A proline sits exposed on a target loop, next to a helix whose leucine, alanine and valine side chains form a nonpolar strip. Together with a rim of polar residues, they made up the site on a DUF7768 domain-containing protein from Gammaproteobacteria against which an 84-residue minibinder was modelled.

Target sequence: MQTKLIYVAGPYRGVTQEAIKLNIAVAKQVGKLVAQKGWMPVIPHLNTCEFELIAPELKDEFWLEGTMELMRRCWAVVLCPGWQNSSGTLAEIKEAKRLNLTVYETEHHVPKLEALWS

Starting binder sequence: GKAYENATDEEVIDAYRRFVKNGIKPKDAEPLYEAFAGLKDEASLQRVVARIRKESAGLPPELQKAVEYYLFDGAIYFRAYLAL

In silico complex, binder last:
């Protein structure tokens, strides 16, 4: 019955706007898959997307620390494909491990939430 | 770009073969995933997956297992781009 939050961690930045859109779409797809398993996904890509365009005066550190705080409040972390080449995601993994948050390297390894009840 | 537009089955297979030639390293997977994103439809995805499974059958068992994870991730890219 209790809601369990899962943080979706993955690449955001890209050299083109199309690459950024693809990174967001991948995070959304991973979020959909874990939601179908019963988790409430926290997807920073959707939470803060396009803010670099409408609030350019806020530096990257503001957004990175804010989304790090969202992750700290989640029950687990799931990684999107491509995480190995993302410095932001690698930093999130380091913090998640320091806090002993479960990190699923792929959505495929995320259990159905109901399986945790038995 | 070609990575995001109507990739042929053969273009994805070529990306896979280059990935294998480069040593099946996670840091080299992005061109493969981008090729998957360019596939037209579900039928193309299923054909490509079947061909890659067949070609990977000659690899050591641990690399065959690794290829399965890259196929799951490639399908995520395909589905993500299809939804755009």
């Amino acid at each position: 019955m209790q809601t369990k939050l899962i943080y979706v961690a993955g690449p955001y930045r890209g050299v083109t706007q199309e690459a950024i859109k693809l990174n967001i779409a991948v995070a959304k797809q991973v979020g959909k898959l874990v939601a179908q398993k019963g988790w409430m996904p926290v997807i920073p890509h959707l939470n803060t997307c396009e803010f670099e365009l409408i609030a350019p005066e806020l530096k990257d550190e503001f957004w990175l620390e804010g989304t790090m705080e969202l992750m700290r409040r989640c029950w687990a972390v799931v990684l999107c494909p491509g995480w190995q080449n993302s410095s932001g995601t690698l930093a999130e993994i380091k913090e998640a491990k320091r806090l002993n948050l479960t990190v699923y390297e792929t959505e495929h390894h995320v259990p159905k939430l109901e399986a945790l009840w038995s | 770009g070609k990575a995001y537009e109507n990739a042929t089955d053969e273009e994805v297979i070529d990306a896979y073969r280059r990935f294998v030639k480069n040593g099946i390293k996670p840091k080299d997977a992005e061109p493969l995933y981008e090729a998957f994103a360019g596939l037209k439809d579900e039928a193309s995805l299923q054909r490509v997956v079947a061909r890659i499974r067949k070609e990977s059958a000659g690899l050591p068992p641990e690399l065959q297992k690794a290829v399965e994870y890259y196929l799951f991730d490639g399908a995520i890219y395909f589905r993500a781009y299809l939804a755009l």

All structures and outcomes here were predicted by computer, and none was measured.

The starting binder laid its fourth helix across that proline, target Pro81, and the neighbouring strip from Leu22 to Leu33. Its second helix met the target loop as far as Asn85, and its N-terminal loop reached target Glu18. At each step, a script made substitutions in the parent sequence, meaning the best binder so far.

## Step 1: Positions 33 and 84

Tyr33His + Leu84Gln ranked far worse than the parent sequence and was discarded. Binder Tyr33 had rested on target Pro81, and binder Leu84 on target Ala25. The variant could not be placed reliably on the target. More polar side chains may suit these nonpolar partners poorly, but the effects of the two substitutions could not be separated.

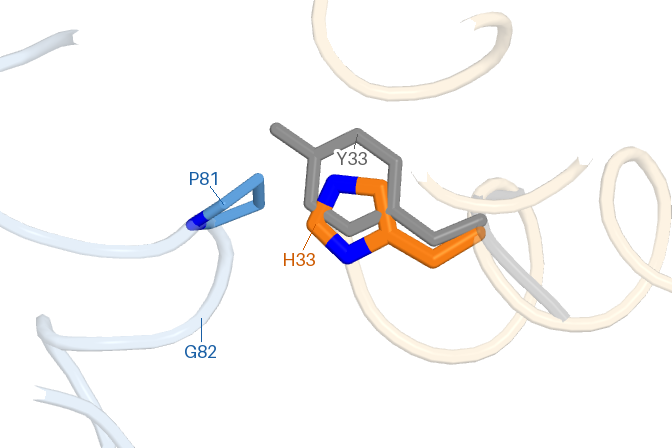
Tyr33His is laid onto the parent pose near target Pro81 and Gly82, with the old side chain gray, the new one orange and target residues blue. In every panel, a dashed line is a polar contact in that particular model; the description keeps to bonds found in a majority of the models.

## Step 2: Positions 26, 27 and 33

Pro26Arg + Lys27Arg + Tyr33Glu was predicted to bind more weakly and was dropped. Binder Arg26 still met target Gln84, but position 27 lost its backbone hydrogen bond to target Asn85, and Glu33 did not maintain the contact with target Pro81. Farther away, binder Tyr4 left target Glu18 and Leu22, and binder Ile76 left target Gln29, suggesting that the whole binder had shifted.

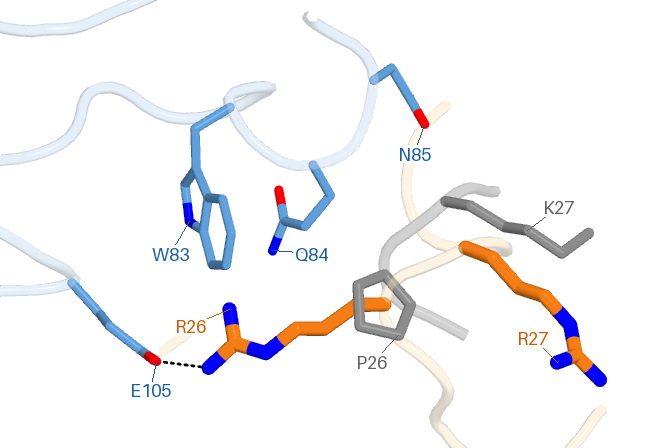
Pro26Arg + Lys27Arg is shown with target Trp83, Gln84, Asn85 and Glu105.

## Step 3: Position 80

Ala80Leu brought a large predicted loss and was not kept. The alanine's methyl group had fitted against target Ala25 and Val26, whereas with leucine no dependable complex emerged. The two helices probably approach too closely here to admit a bulky side chain, even a hydrophobic one.

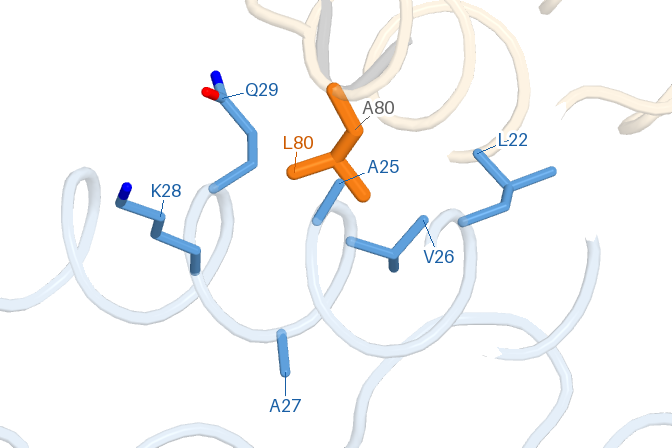
Ala80Leu is overlaid on the parent pose beside target Leu22, Ala25, Val26 and Gln29.

## Step 4: Positions 4 and 77

With Tyr4Arg + Tyr77Ser, the design was expected to be a much weaker binder, so the parent sequence stood. Binder Tyr4 had covered target Glu18 and Leu22, while binder Tyr77 had spanned target Leu22, Val26 and Pro81. The variant's placement was uncertain. Removing both rings plausibly stripped away much of the packing around target Leu22.

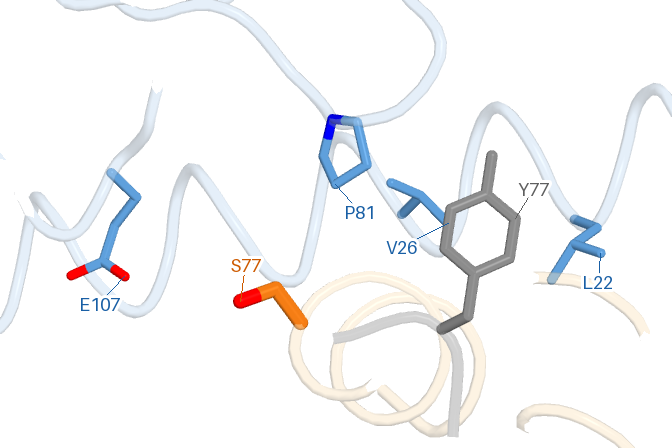
Tyr77Ser is superimposed on the parent pose with target Leu22, Val26, Pro81 and Glu107.

## Step 5: Position 84

Leu84Phe ranked worse and was set aside. The phenylalanine preserved the leucine's contact with target Ala25 and also reached target Lys21. The contacts do not explain the result, but touching more of the target evidently did not ensure a better prediction.

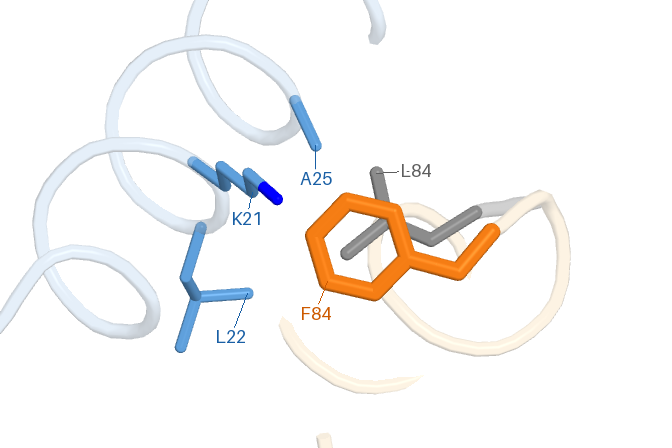
Leu84Phe appears beside target Lys21, Leu22 and Ala25.

## Step 6: Position 14

Asp14Glu left predicted binding essentially unchanged, and the parent sequence was retained. Neither residue, on the binder's first helix, made lasting contact with the target. Lengthening a side chain there without altering its charge would be expected to matter little.

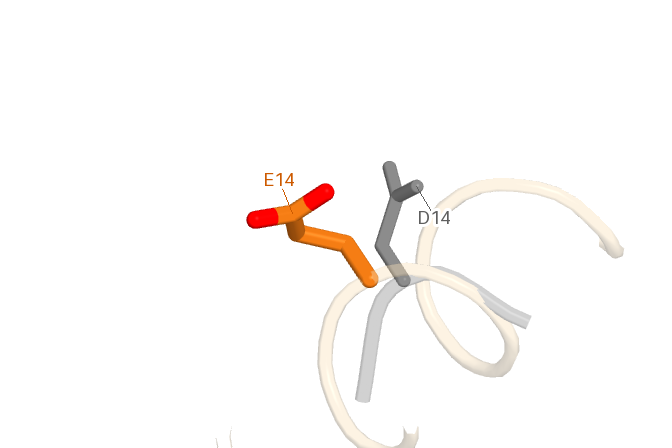
Asp14Glu is shown with no target residue near enough to draw.

## Step 7: Positions 77 and 80

Tyr77Leu + Ala80Leu was predicted to bind far more weakly and was rejected. The original pair had covered target Leu22, Ala25, Val26 and Pro81, and the variant found no convincing position. Because Ala80Leu alone had the same effect in step 3, this result did not reveal whether leucine could replace binder Tyr77.

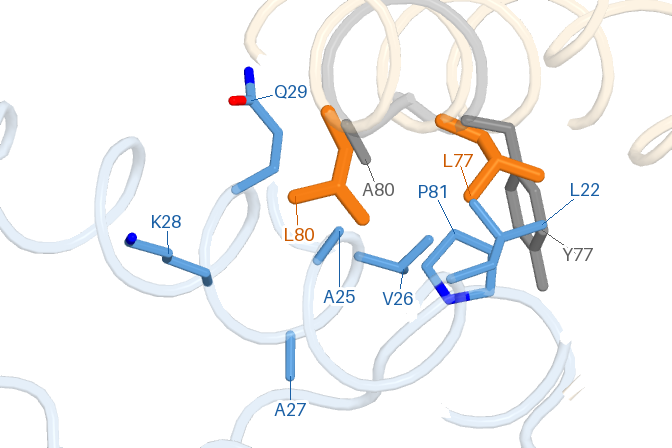
Tyr77Leu + Ala80Leu is laid onto the parent pose near target Leu22, Ala25, Val26 and Pro81.

## Step 8: Position 30

Glu30Asn gave a predicted gain and entered the parent sequence. The glutamate, on the binder's second helix, had no regular partner, whereas the asparagine grazed target Gly82 and Asn85. A shorter, neutral amide may sit more comfortably beside this loop than a carboxylate, although such faint contacts make the explanation tentative.

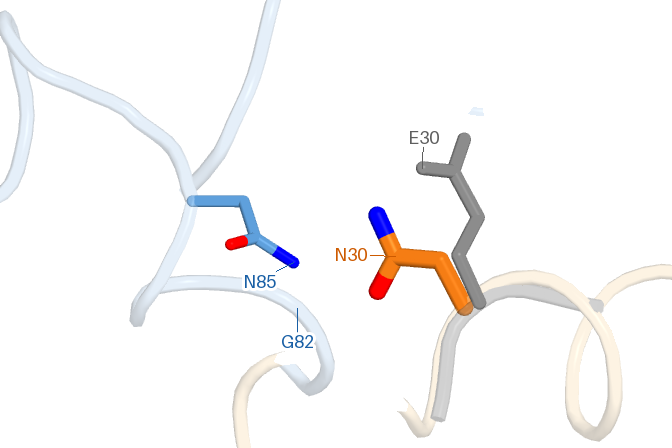
Glu30Asn is drawn with target Gly82 and Asn85.

## Step 9: Positions 2, 7 and 26

Lys2Ser + Ala7Ile + Pro26Ala was predicted to bind more tightly, and all three substitutions were carried forward. In the binder's N-terminal loop, Ser2 formed a hydrogen bond to target Glu18 that lysine had not made, while binder Tyr81 lost one to the same residue. Binder position 7 remained off the interface, and Ala26 took over the proline's packing against target Gln84. A hydroxyl is a natural partner for a carboxylate, but no single substitution could be credited.

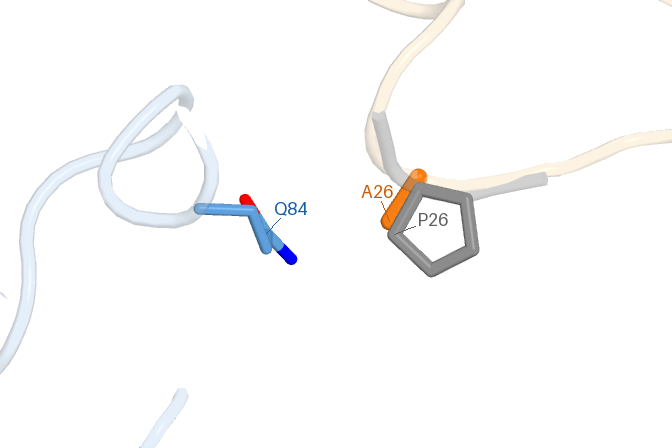
Pro26Ala is shown next to target Gln84.

## Step 10: Position 72

Phe72Pro ranked about level with the parent sequence and was not adopted. Proline, like phenylalanine, lay against target His108. The backbone hydrogen bond to target Asn85 passed from binder Lys27 to Ala26, and binder Tyr69 exchanged its contacts with target His109 for a hydrogen bond to target Glu105. The aromatic ring thus seemed dispensable, and this part of the fourth helix apparently tolerated a residue that often disrupts helices.

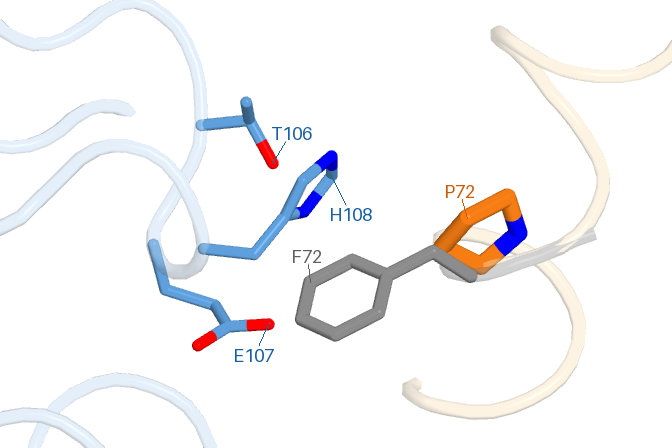
Phe72Pro appears with target Thr106, Glu107 and His108.

## Step 11: Position 26

A large predicted loss followed Ala26Glu, so alanine stayed. Both residues packed against target Gln84, and the contacts offer no explanation. One possibility is the cost of partly removing a carboxylate from water without giving it a compensating partner.

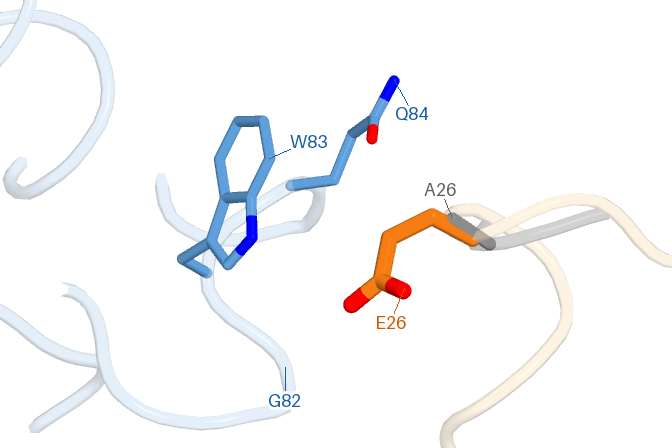
Ala26Glu is drawn beside target Gly82, Trp83 and Gln84.

## Step 12: Positions 27 and 37

Lys27Arg + Ala37Gly ranked far worse and was discarded. Binder Arg27 only brushed target Gln84 and Asn85, without the earlier backbone hydrogen bond, and Gly37 lost the alanine's contact with target Leu22. Binder Ser2, Ala3 and Tyr4 all let go of target Glu18. Glycine may have loosened the second helix, though either substitution could have been responsible.

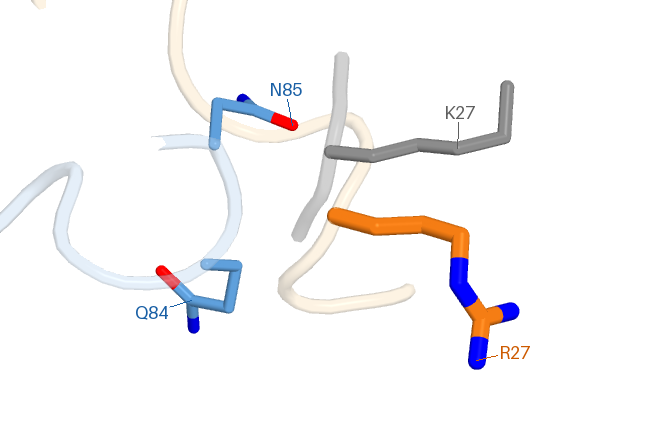
Lys27Arg is shown with target Gln84 and Asn85.

## Step 13: Positions 5 and 79

The Glu5Ala + Arg79His variant was expected to be a stronger binder and became the parent sequence. Position 5, in the binder's N-terminal loop, had no persistent contact before or after, and His79 on the fourth helix met target Gln29 as arginine had. Two charged side chains were replaced, but the contacts revealed neither why this helped nor which mattered.

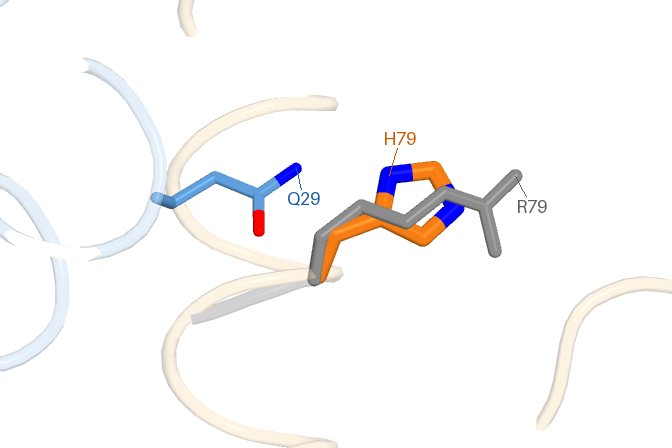
Arg79His appears beside target Gln29.

## Step 14: Positions 27, 37 and 84

Lys27Thr + Ala37Val + Leu84Val produced a large predicted loss, leaving the parent sequence in place. Binder Thr27 made only glancing contact with target Asn85, in place of the backbone hydrogen bond. Binder Val37 skimmed target Leu22, which Ala37 by then no longer touched consistently, and the shorter Val84 scarcely reached target Ala25. As in step 12, the binder's N-terminal loop lost its hold on target Glu18, suggesting that this attachment was sensitive to changes elsewhere.

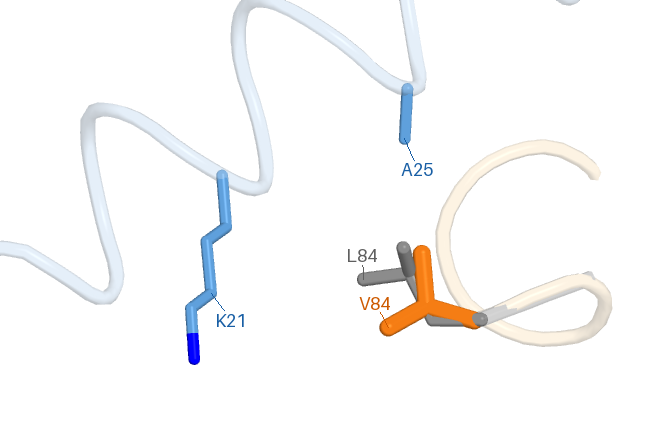
Leu84Val is drawn with target Lys21 and Ala25.

## Step 15: Positions 72 and 73

Phe72Pro + Asp73His was predicted to bind more tightly and was carried forward. Binder Pro72 stayed against target His108, while His73 kept the aspartate's contact with target Pro81 and added a hydrogen bond to target Thr106. Binder Tyr69 traded its hydrogen bond to target His109 for bonds to target Trp83 and the Glu105 backbone, and binder Lys27 lost its bond to target Asn85.

Since Phe72Pro alone had been neutral in an earlier parent sequence, histidine was the likelier contributor, perhaps with help from the proline. Its ring can both pack and form hydrogen bonds, which would suit this boundary between nonpolar and polar surface.

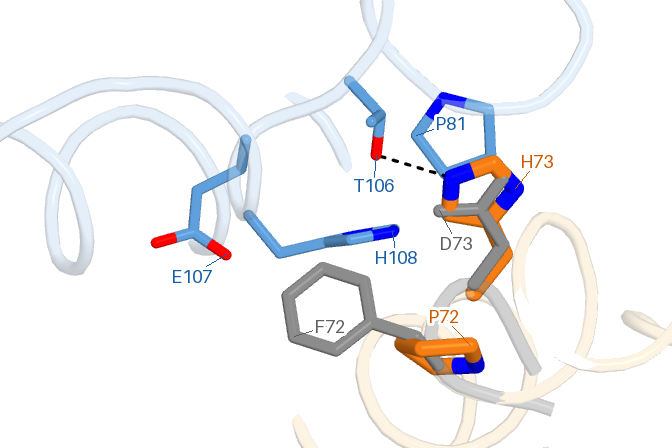
Phe72Pro + Asp73His is shown with target Pro81, Thr106, Glu107 and His108.

## Step 16: Positions 4 and 73

Tyr4Trp + His73Ser ranked far worse and was dropped. Binder Trp4 covered target Glu18, Ala19 and Leu22 as tyrosine had, but binder Ser2 and Ala3 lost their hydrogen bonds to that glutamate. Binder Ser73 still touched target Pro81 but lacked the bond to target Thr106. The larger ring may have displaced the loop, the serine may have been too short, or both.

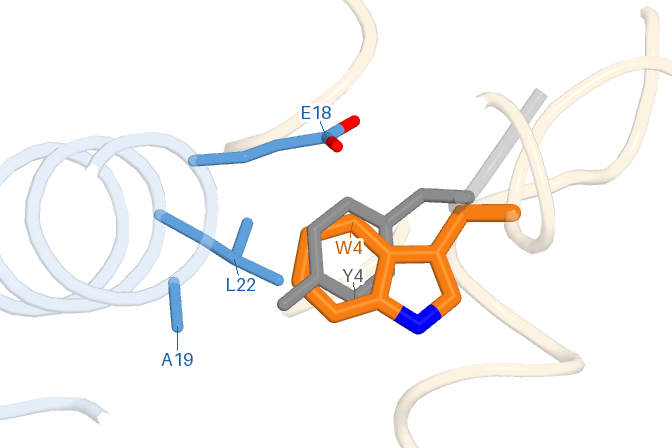
Tyr4Trp appears with target Glu18, Ala19 and Leu22.

## Step 17: Position 76

Ile76Asn was expected to make a much weaker binder and was not retained. The isoleucine, on the fourth helix, had nestled among target Gln29, Val30, Leu33 and Pro81, of which asparagine kept only Gln29. Binder Tyr69 lost its contacts with target Trp83, Thr106 and the Glu105 backbone, though it formed another hydrogen bond to Glu105. Binder Lys27 regained its bond to target Asn85, and binder His73 packed against target Thr106. These additions apparently could not make up for the lost hydrophobic packing.

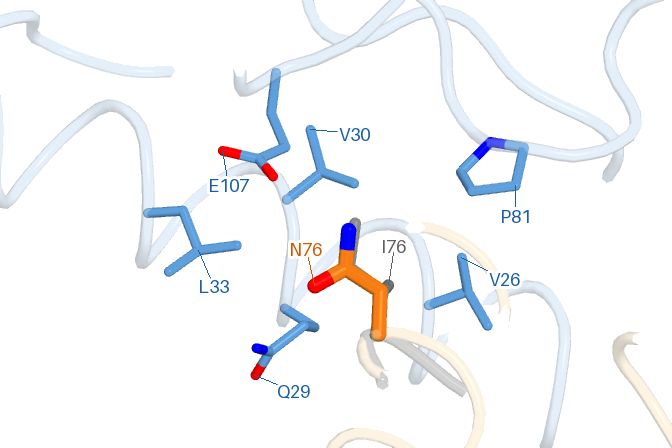
Ile76Asn is drawn among target Val26, Gln29, Val30, Leu33 and Pro81.

## The resulting design

The best design came from step 15 and ranked far better than the start, with a confidently predicted interface. It carried Lys2Ser + Glu5Ala + Ala7Ile + Pro26Ala + Glu30Asn + Phe72Pro + Asp73His + Arg79His.

Final binder sequence: GSAYANITDEEVIDAYRRFVKNGIKAKDANPLYEAFAGLKDEASLQRVVARIRKESAGLPPELQKAVEYYLPHGAIYFHAYLAL

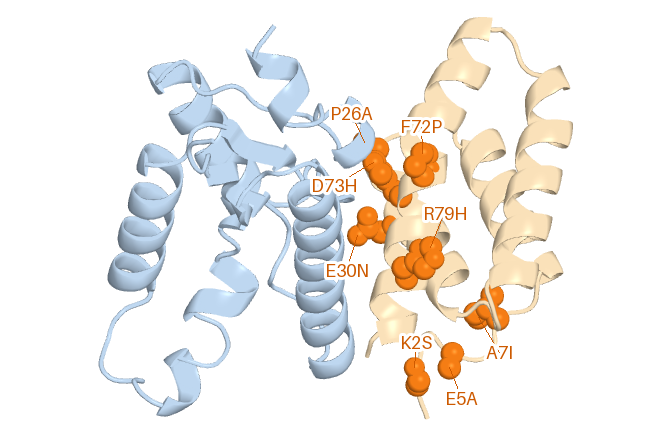
The whole final complex is shown with the target pale blue, the binder pale orange and the side chains that differ from the start as orange spheres.

## What the target wants from a binder

The predictions favored a closely fitted hydrophobic centre on the binder's fourth helix. The clearest evidence was for a branched nonpolar residue, Ile76, against target Val30, Leu33 and Pro81, and a small one, Ala80, against target Ala25 and Val26. Leucine was preferred to phenylalanine at binder position 84. Binder Tyr4, Tyr33 and Tyr77 supplied aromatic packing around target Leu22 and Pro81, although they were only ever replaced alongside other residues.

At the rim, the favored designs had compact, largely uncharged side chains: Ser2 hydrogen-bonded to target Glu18, Ala26 and Asn30 beside the target loop from Gly82 to Asn85, His73 between target Pro81 and Thr106, and His79 at target Gln29. Of these, only Asn30 was introduced alone.

The predictions argued against bulk at binder position 80, a polar residue at 76 and an acidic one at 26. They also disfavored every combination that loosened the binder's N-terminal loop from target Glu18.